The target was Guanine nucleotide-releasing factor 2 (C3G) from Drosophila melanogaster, modelled with this sequence: KSLEIAEQMTLLDAELFTKIEIPEVLLFAKDQCEEKSPNLNKFTEHFNKMSYWARSKILRLQDAKEREKHVNKFIKIMKHLRKMNNYNSYLALLSALDSGPIRRLEWQKGITEEVRSFCALIDSSSSFRAYRQALAETNPPCIPYIGLILQDLTFVHVGNQDYLSKGVINFSKRWQQYNIIDNMKRFKKCAYPFRRNERIIRFFDNFKDFMGEEEMWQISEKIKPR

The starting design was a minibinder of 93 residues: SEAEFIKEILKFILSIAKLLIRYAREKAEKGDLESAIWILEYAIEHAKIALYIAEKALEELGDPEAKELIREAEELIKEAEKLIEELKREKEK

Predicted starting complex, target first:
């Protein structure tokens, strides 16, 4: 059931997110060795595995109608993830549906329009304005998009604003850094009220046998030749 | 107020330096001395930024709390530098 799947994905994401320590995100943003951020690595690896699992699940289906059914299931799951403020899994699945090998396949107009509307949330053209507005209005529990946290902290780390000694401007940027870390702490504290289903949790915790990028393109091109 | 905003940011930066020092000690306890030293250097970077801002706040605003924050930043720098020296000696064994 799409709701239960979204709930269990969110419980697993929350568990992994909660284990990330503040020093880990700061050290990663400094662009040093990833070995110093093991819990962050597990969280980001889970994001990628979920995205590649979704892509593989769709591309392995030989029948176009079955592929369409699965995409519609992912869309339903994504709608639930958005409502429960799990932006991380929402974006992992969106990246799968919007990936080159998947997007280039001809989908019904309704599917194409829904994916496009979902992409509006993560539109980077205005520094992720839509996402930042949504997050600012979001109350815990929430699992934010870790990629933007890391990007913002990386920007602060390169020191473009802090070392210039310009009065109010430096503090404005530091205030944004403060809010990022403070919100991360706040979201780490809040638990989701869902009951665990160990079978579903173990499935998502043990993703296996993903297609590689080259294999995905080969299958996509067999389905729809250039 | 501007003074209160500056103090909040200073306390934040100092809290980050403290967290980094603690994390570095954990890495050292697990035997990862190279990581610990690197993390301590980063903690010093944060404490030095806080020190700079606190000195500017004292000069321009005259806030007596800035003196305490300056002292705190200086103590964190000394603590981290001492630990770095200890870890470098241990690494050379």

The site on the target was largely helical. One side comprised residues between E21 and P38, where nonpolar I22, P23, L26 and L27 lay among charged groups. The other ran from H157 to K185 and included the aromatic residues F171, W175 and Y178. All structures and binding outcomes described here were computed predictions, not measurements.

Each design was made from, and compared with, the best one so far, called the reference. The first reference was the starting design, which could not be placed on the target with confidence.

The mutation I49->W, in helix 2 of the binder, ranked lower than the reference. It exchanged a branched aliphatic side chain for a much larger aromatic one. Neither version had a reliable position on the target, so contacts could not explain the loss. I49 was kept.

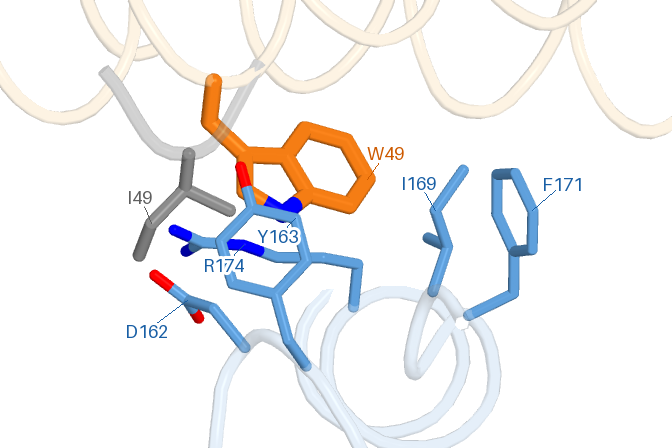
The binder mutation I49->W, with the old side chain in gray, the new one in orange, and target residues D162, Y163, I169, F171 and R174 in blue. Throughout, dashed lines are the polar contacts of just the one model drawn; the text counts only contacts that most of the models share.

In helix 1, S15->N reduced predicted binding. A neutral amide took the place of the small hydroxyl side chain, but the complex remained too uncertain to suggest a structural reason. The reference did not change.

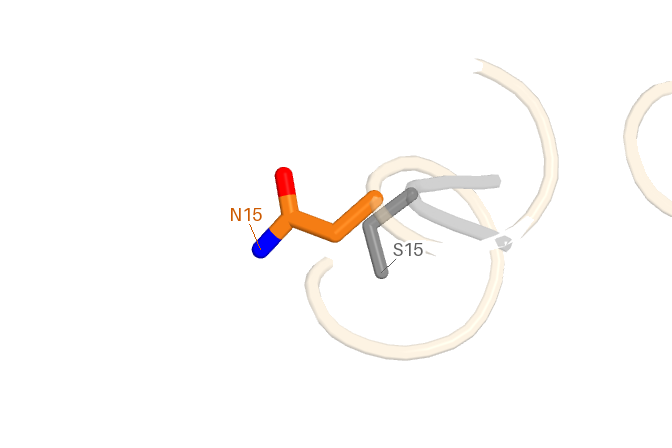
The binder mutation S15->N, with no target residue near enough to be drawn.

At the same position, S15->D also gave a predicted loss. Aspartate supplied a negative charge on a short side chain, and the binder still had no dependable placement. The starting design remained the reference.

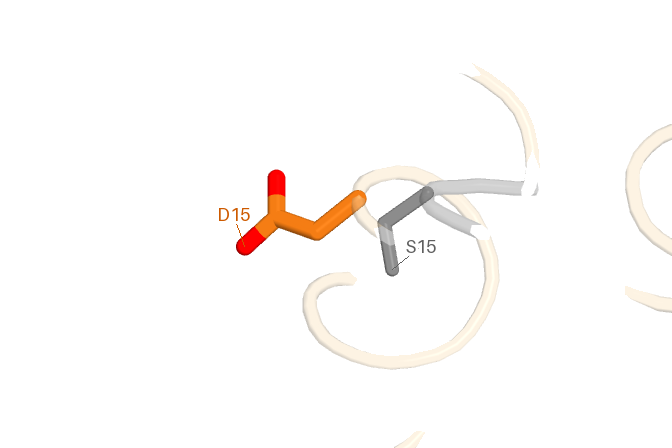
The binder mutation S15->D, with no target residue within drawing range.

With S15->E, predicted binding improved. The binder now took up a defined position, in which E15 formed a salt bridge with target K185. Glutamate has the same charge as aspartate but is one methylene group longer, so the series suggested that this position needed reach as well as negative charge. This design became the reference.

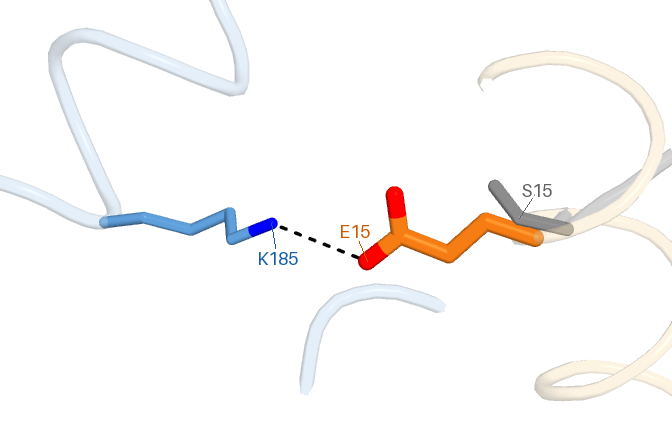
The binder mutation S15->E beside target K185.

The helix 2 mutation W38->R ranked far lower. The tryptophan had rested against target D31 and K36, whereas the arginine design could no longer be placed reliably. Although arginine might in principle pair with D31, it plausibly suffered from bringing a positive charge toward K36 while giving up the ring's packing surface. The mutation was discarded.

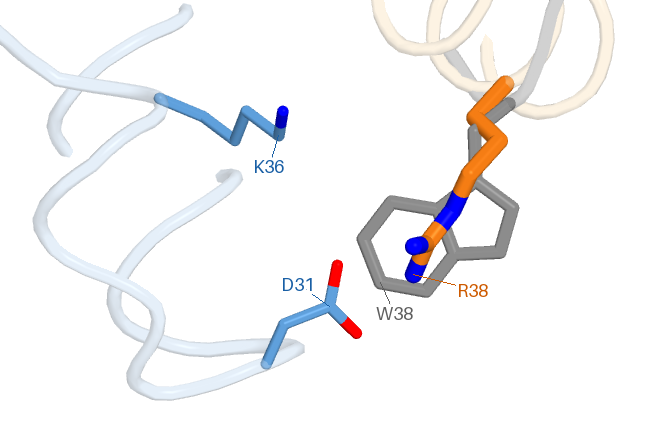
The binder mutation W38->R with target D31 and K36.

I9->N, in helix 1, caused a large predicted loss. The isoleucine had nestled against target F171, R174 and W175, and with asparagine no trustworthy arrangement of the complex remained. A polar amide is costly to bury against aromatic rings without hydrogen-bond partners, which probably made it a poor substitute. I9 was retained.

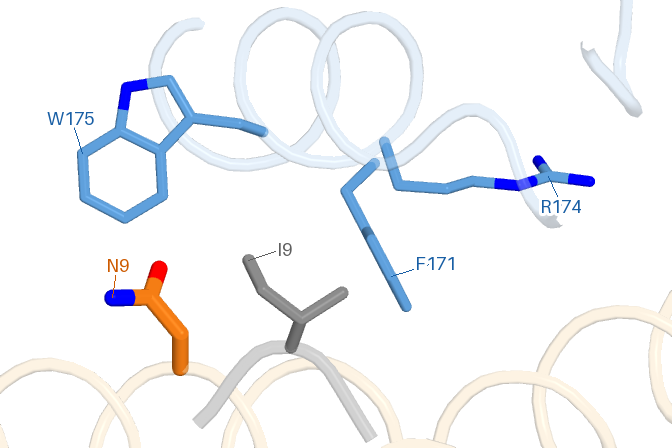
The binder mutation I9->N with target F171, R174 and W175.

The design carrying W38->E ranked higher. Where tryptophan had touched target D31 and K36, glutamate lay along K36 and formed a salt bridge with it. The gain came although binder L20 lost contact with target L27, binder R22 lost its salt bridge to target E21, and binder Y23 lost its hydrogen bond to target E24. The opposite outcomes for arginine and glutamate suggested that complementing the charge of K36 mattered here. E38 joined E15 in the reference.

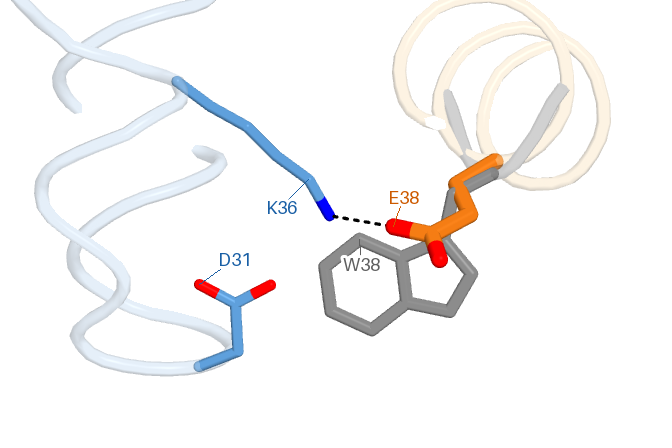
The binder mutation W38->E with target D31 and K36.

Together, I13->Y, L19->F and E38->K greatly reduced predicted binding. In the reference, I13 had contacted target R174, L19 had covered target I22 and P23, and E38 had paired with target K36. The new design had no reliable binding position. Reversing the charge at position 38 was a likely contributor, given the arginine result, but the larger rings on helix 1 could also have interfered. None of the mutations was kept.

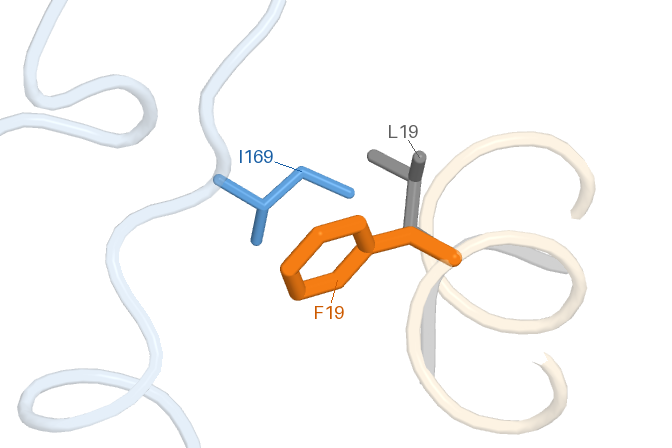
The binder mutation L19->F with target I169, shown with the old binder superimposed on the new pose.

A design combining Y42->I, E45->W and H46->Y, all in helix 2, ranked far below the reference. Beforehand, Y42 had leaned on target L27 and K30, E45 had made no consistent target contact, and H46 had only grazed target R174. Afterward the binder's placement was uncertain. Removing the ring at position 42 or adding bulk at 45 and 46 might have disturbed the fit, but these effects could not be separated. The reference stood.

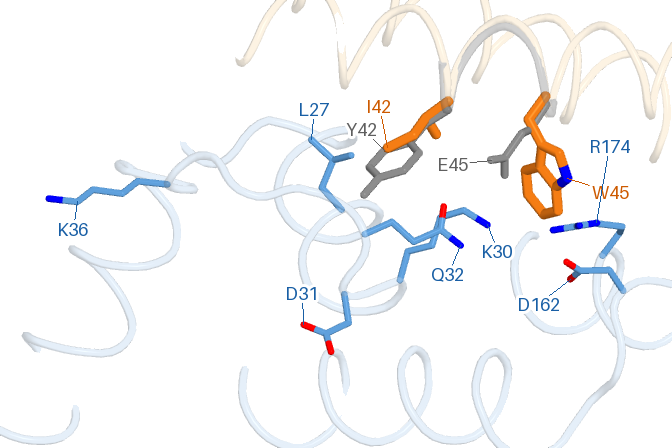
The binder mutations Y42->I and E45->W with target residues including L27, K30, D162 and R174.

The helix 1 mutations I9->H, I13->Y and Y23->F produced a predicted loss. H9 kept the isoleucine's contact with target W175 and also reached Y178, while Y13 stayed against target R174 and added a hydrogen bond to its backbone. F23 preserved the packing on target E21, P23, E24 and L27 but, lacking a hydroxyl, lost the hydrogen bond to the backbone of K36.

Elsewhere, binder R22 regained its salt bridge with target E21 and binder I49 met target R174, but binder E38 approached the like-charged target D31. Binder I6, F12 and L19 also lost contact with target F171, Q177 and I22, respectively. The new interactions apparently did not offset these costs, though no single mutation could be blamed, and the design was set aside.

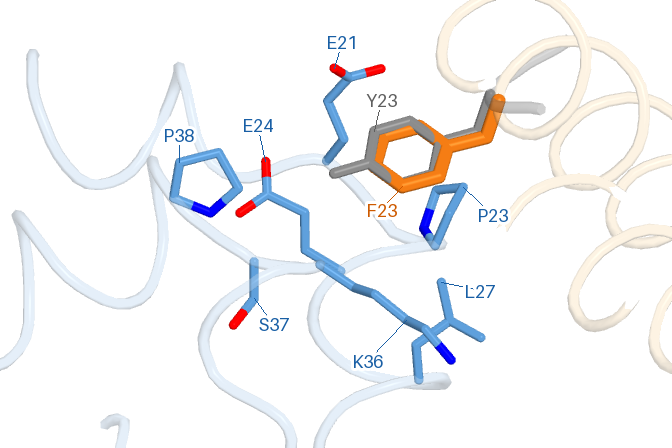
The binder mutation Y23->F with target residues including E21, P23, E24, L27 and K36.

Another helix 1 combination, I6->A, E8->L and I13->L, gave a large predicted gain. A6 still touched target F171, and L13 still touched target R174. E8 had packed against and hydrogen-bonded to target Y178, whereas L8 gave up that bond and lay against both W175 and Y178. Binder F5, L20 and K27 also gained contacts with target F171, L27 and K36, respectively.

Leucine plausibly suited the aromatic surface better than glutamate did, and alanine and leucine both favor helices more than isoleucine does. The gain could be assigned only to the set, and all three mutations were carried forward.

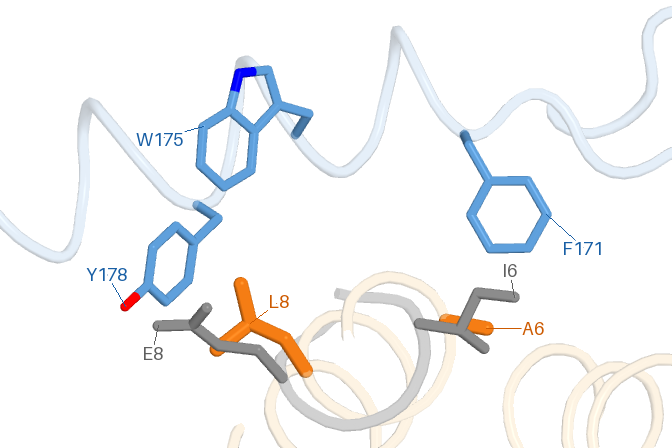
The binder mutations E8->L and I6->A with target F171, W175 and Y178.

Predicted binding fell sharply with L13->Y, L19->Y and K27->R in helix 1. Y13 retained contact with target R174 and formed hydrogen bonds to it and to Q177, and Y19 remained on target I22 and P23. R27 only brushed target E35, where the lysine had rested on K36. Binder I9, I49 and Y52 gained interactions with target Y178, R174 and the V168 backbone, respectively, but binder F5, A6 and I9 all lost contact with target F171.

The larger side chains may have shifted helix 1 away from that ring. Tyrosine at position 13 had appeared only in lower-ranking designs, but never alone, so its own effect stayed unknown. The reference was retained.

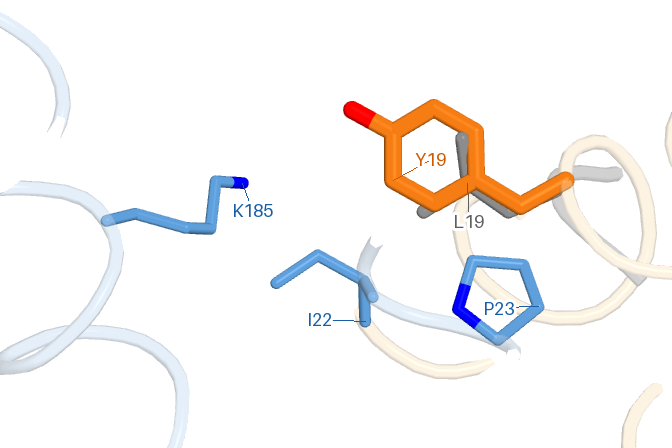
The binder mutation L19->Y with target I22, P23 and K185.

On its own, I9->V ranked lower. Valine touched the same target residues as isoleucine, F171, R174 and W175, but with one carbon fewer it probably filled the space less completely. Binder A6 also parted from target F171, and binder K27 and S35 from target K36. New interactions of binder K27, Y42 and H46 with the target's E35 backbone, L26 and Q177, respectively, seemed not to compensate. Isoleucine stayed.

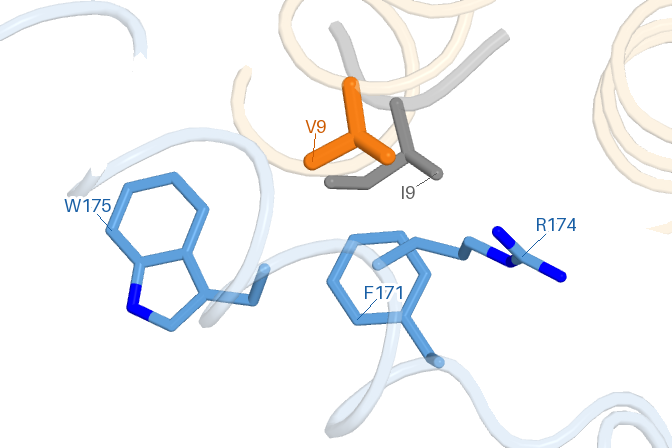
The binder mutation I9->V with target F171, R174 and W175.

S35->Y, in helix 2, left predicted binding essentially unchanged. Both side chains lay against target K36. Binder D32 gained a salt bridge to that lysine as binder E38 lost its own, and binder K27 traded packing on it for a hydrogen bond to its backbone. Binder L8 also lost contact with target W175. These exchanges appeared roughly to cancel, and S35 was kept.

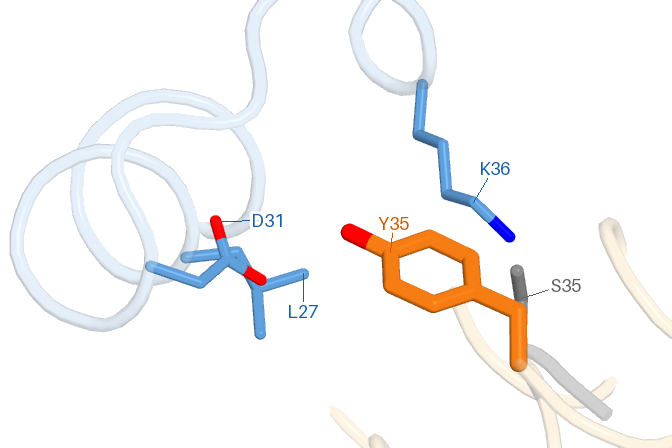
The binder mutation S35->Y with target L27, D31 and K36.

The best design overall carried I6->A, E8->L, I13->L, S15->E and W38->E. It ranked far higher than the start and had a confidently predicted interface. Its sequence was: SEAEFAKLILKFLLEIAKLLIRYAREKAEKGDLESAIEILEYAIEHAKIALYIAEKALEELGDPEAKELIREAEELIKEAEKLIEELKREKEK

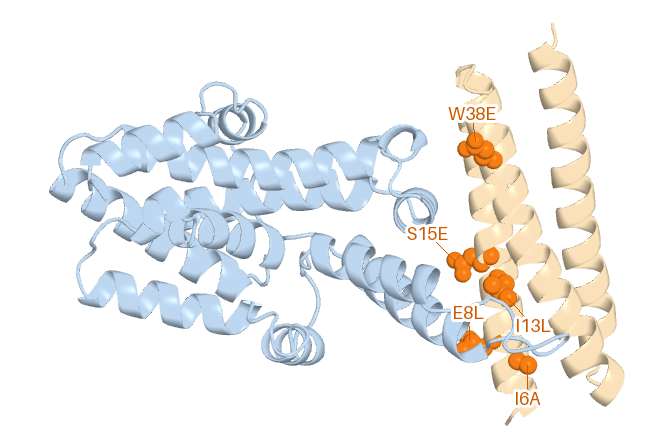
The whole final complex, with the target in pale blue, the binder in pale orange, and side chains that differ from the start as orange spheres.

Against this target, the predictions favored a nonpolar face on helix 1, with binder F5, A6, L8, I9, F12 and L13 covering the target surface from F171 to I181. Isoleucine ranked above both valine and asparagine at position 9, while A6, L8 and L13 were supported as a group. Binder I16, L19, L20, Y23, I39 and Y42 supplied aliphatic and aromatic packing around target I22 to L27, with Y23 also hydrogen-bonded to the backbone of target K36. Binder I49, Y52 and I53 covered the region around target I169. Most of these positions were not tested individually.

Beside this packing, the predictions favored glutamate at binder positions 15 and 38, facing target K185 and K36. They disfavored shorter polar residues at 15, a positive charge at 38, and a smaller or polar side chain at 9. Combinations that introduced bulky aromatic residues at 13, 19, 45 or 46 also ranked lower, even when they added hydrogen bonds.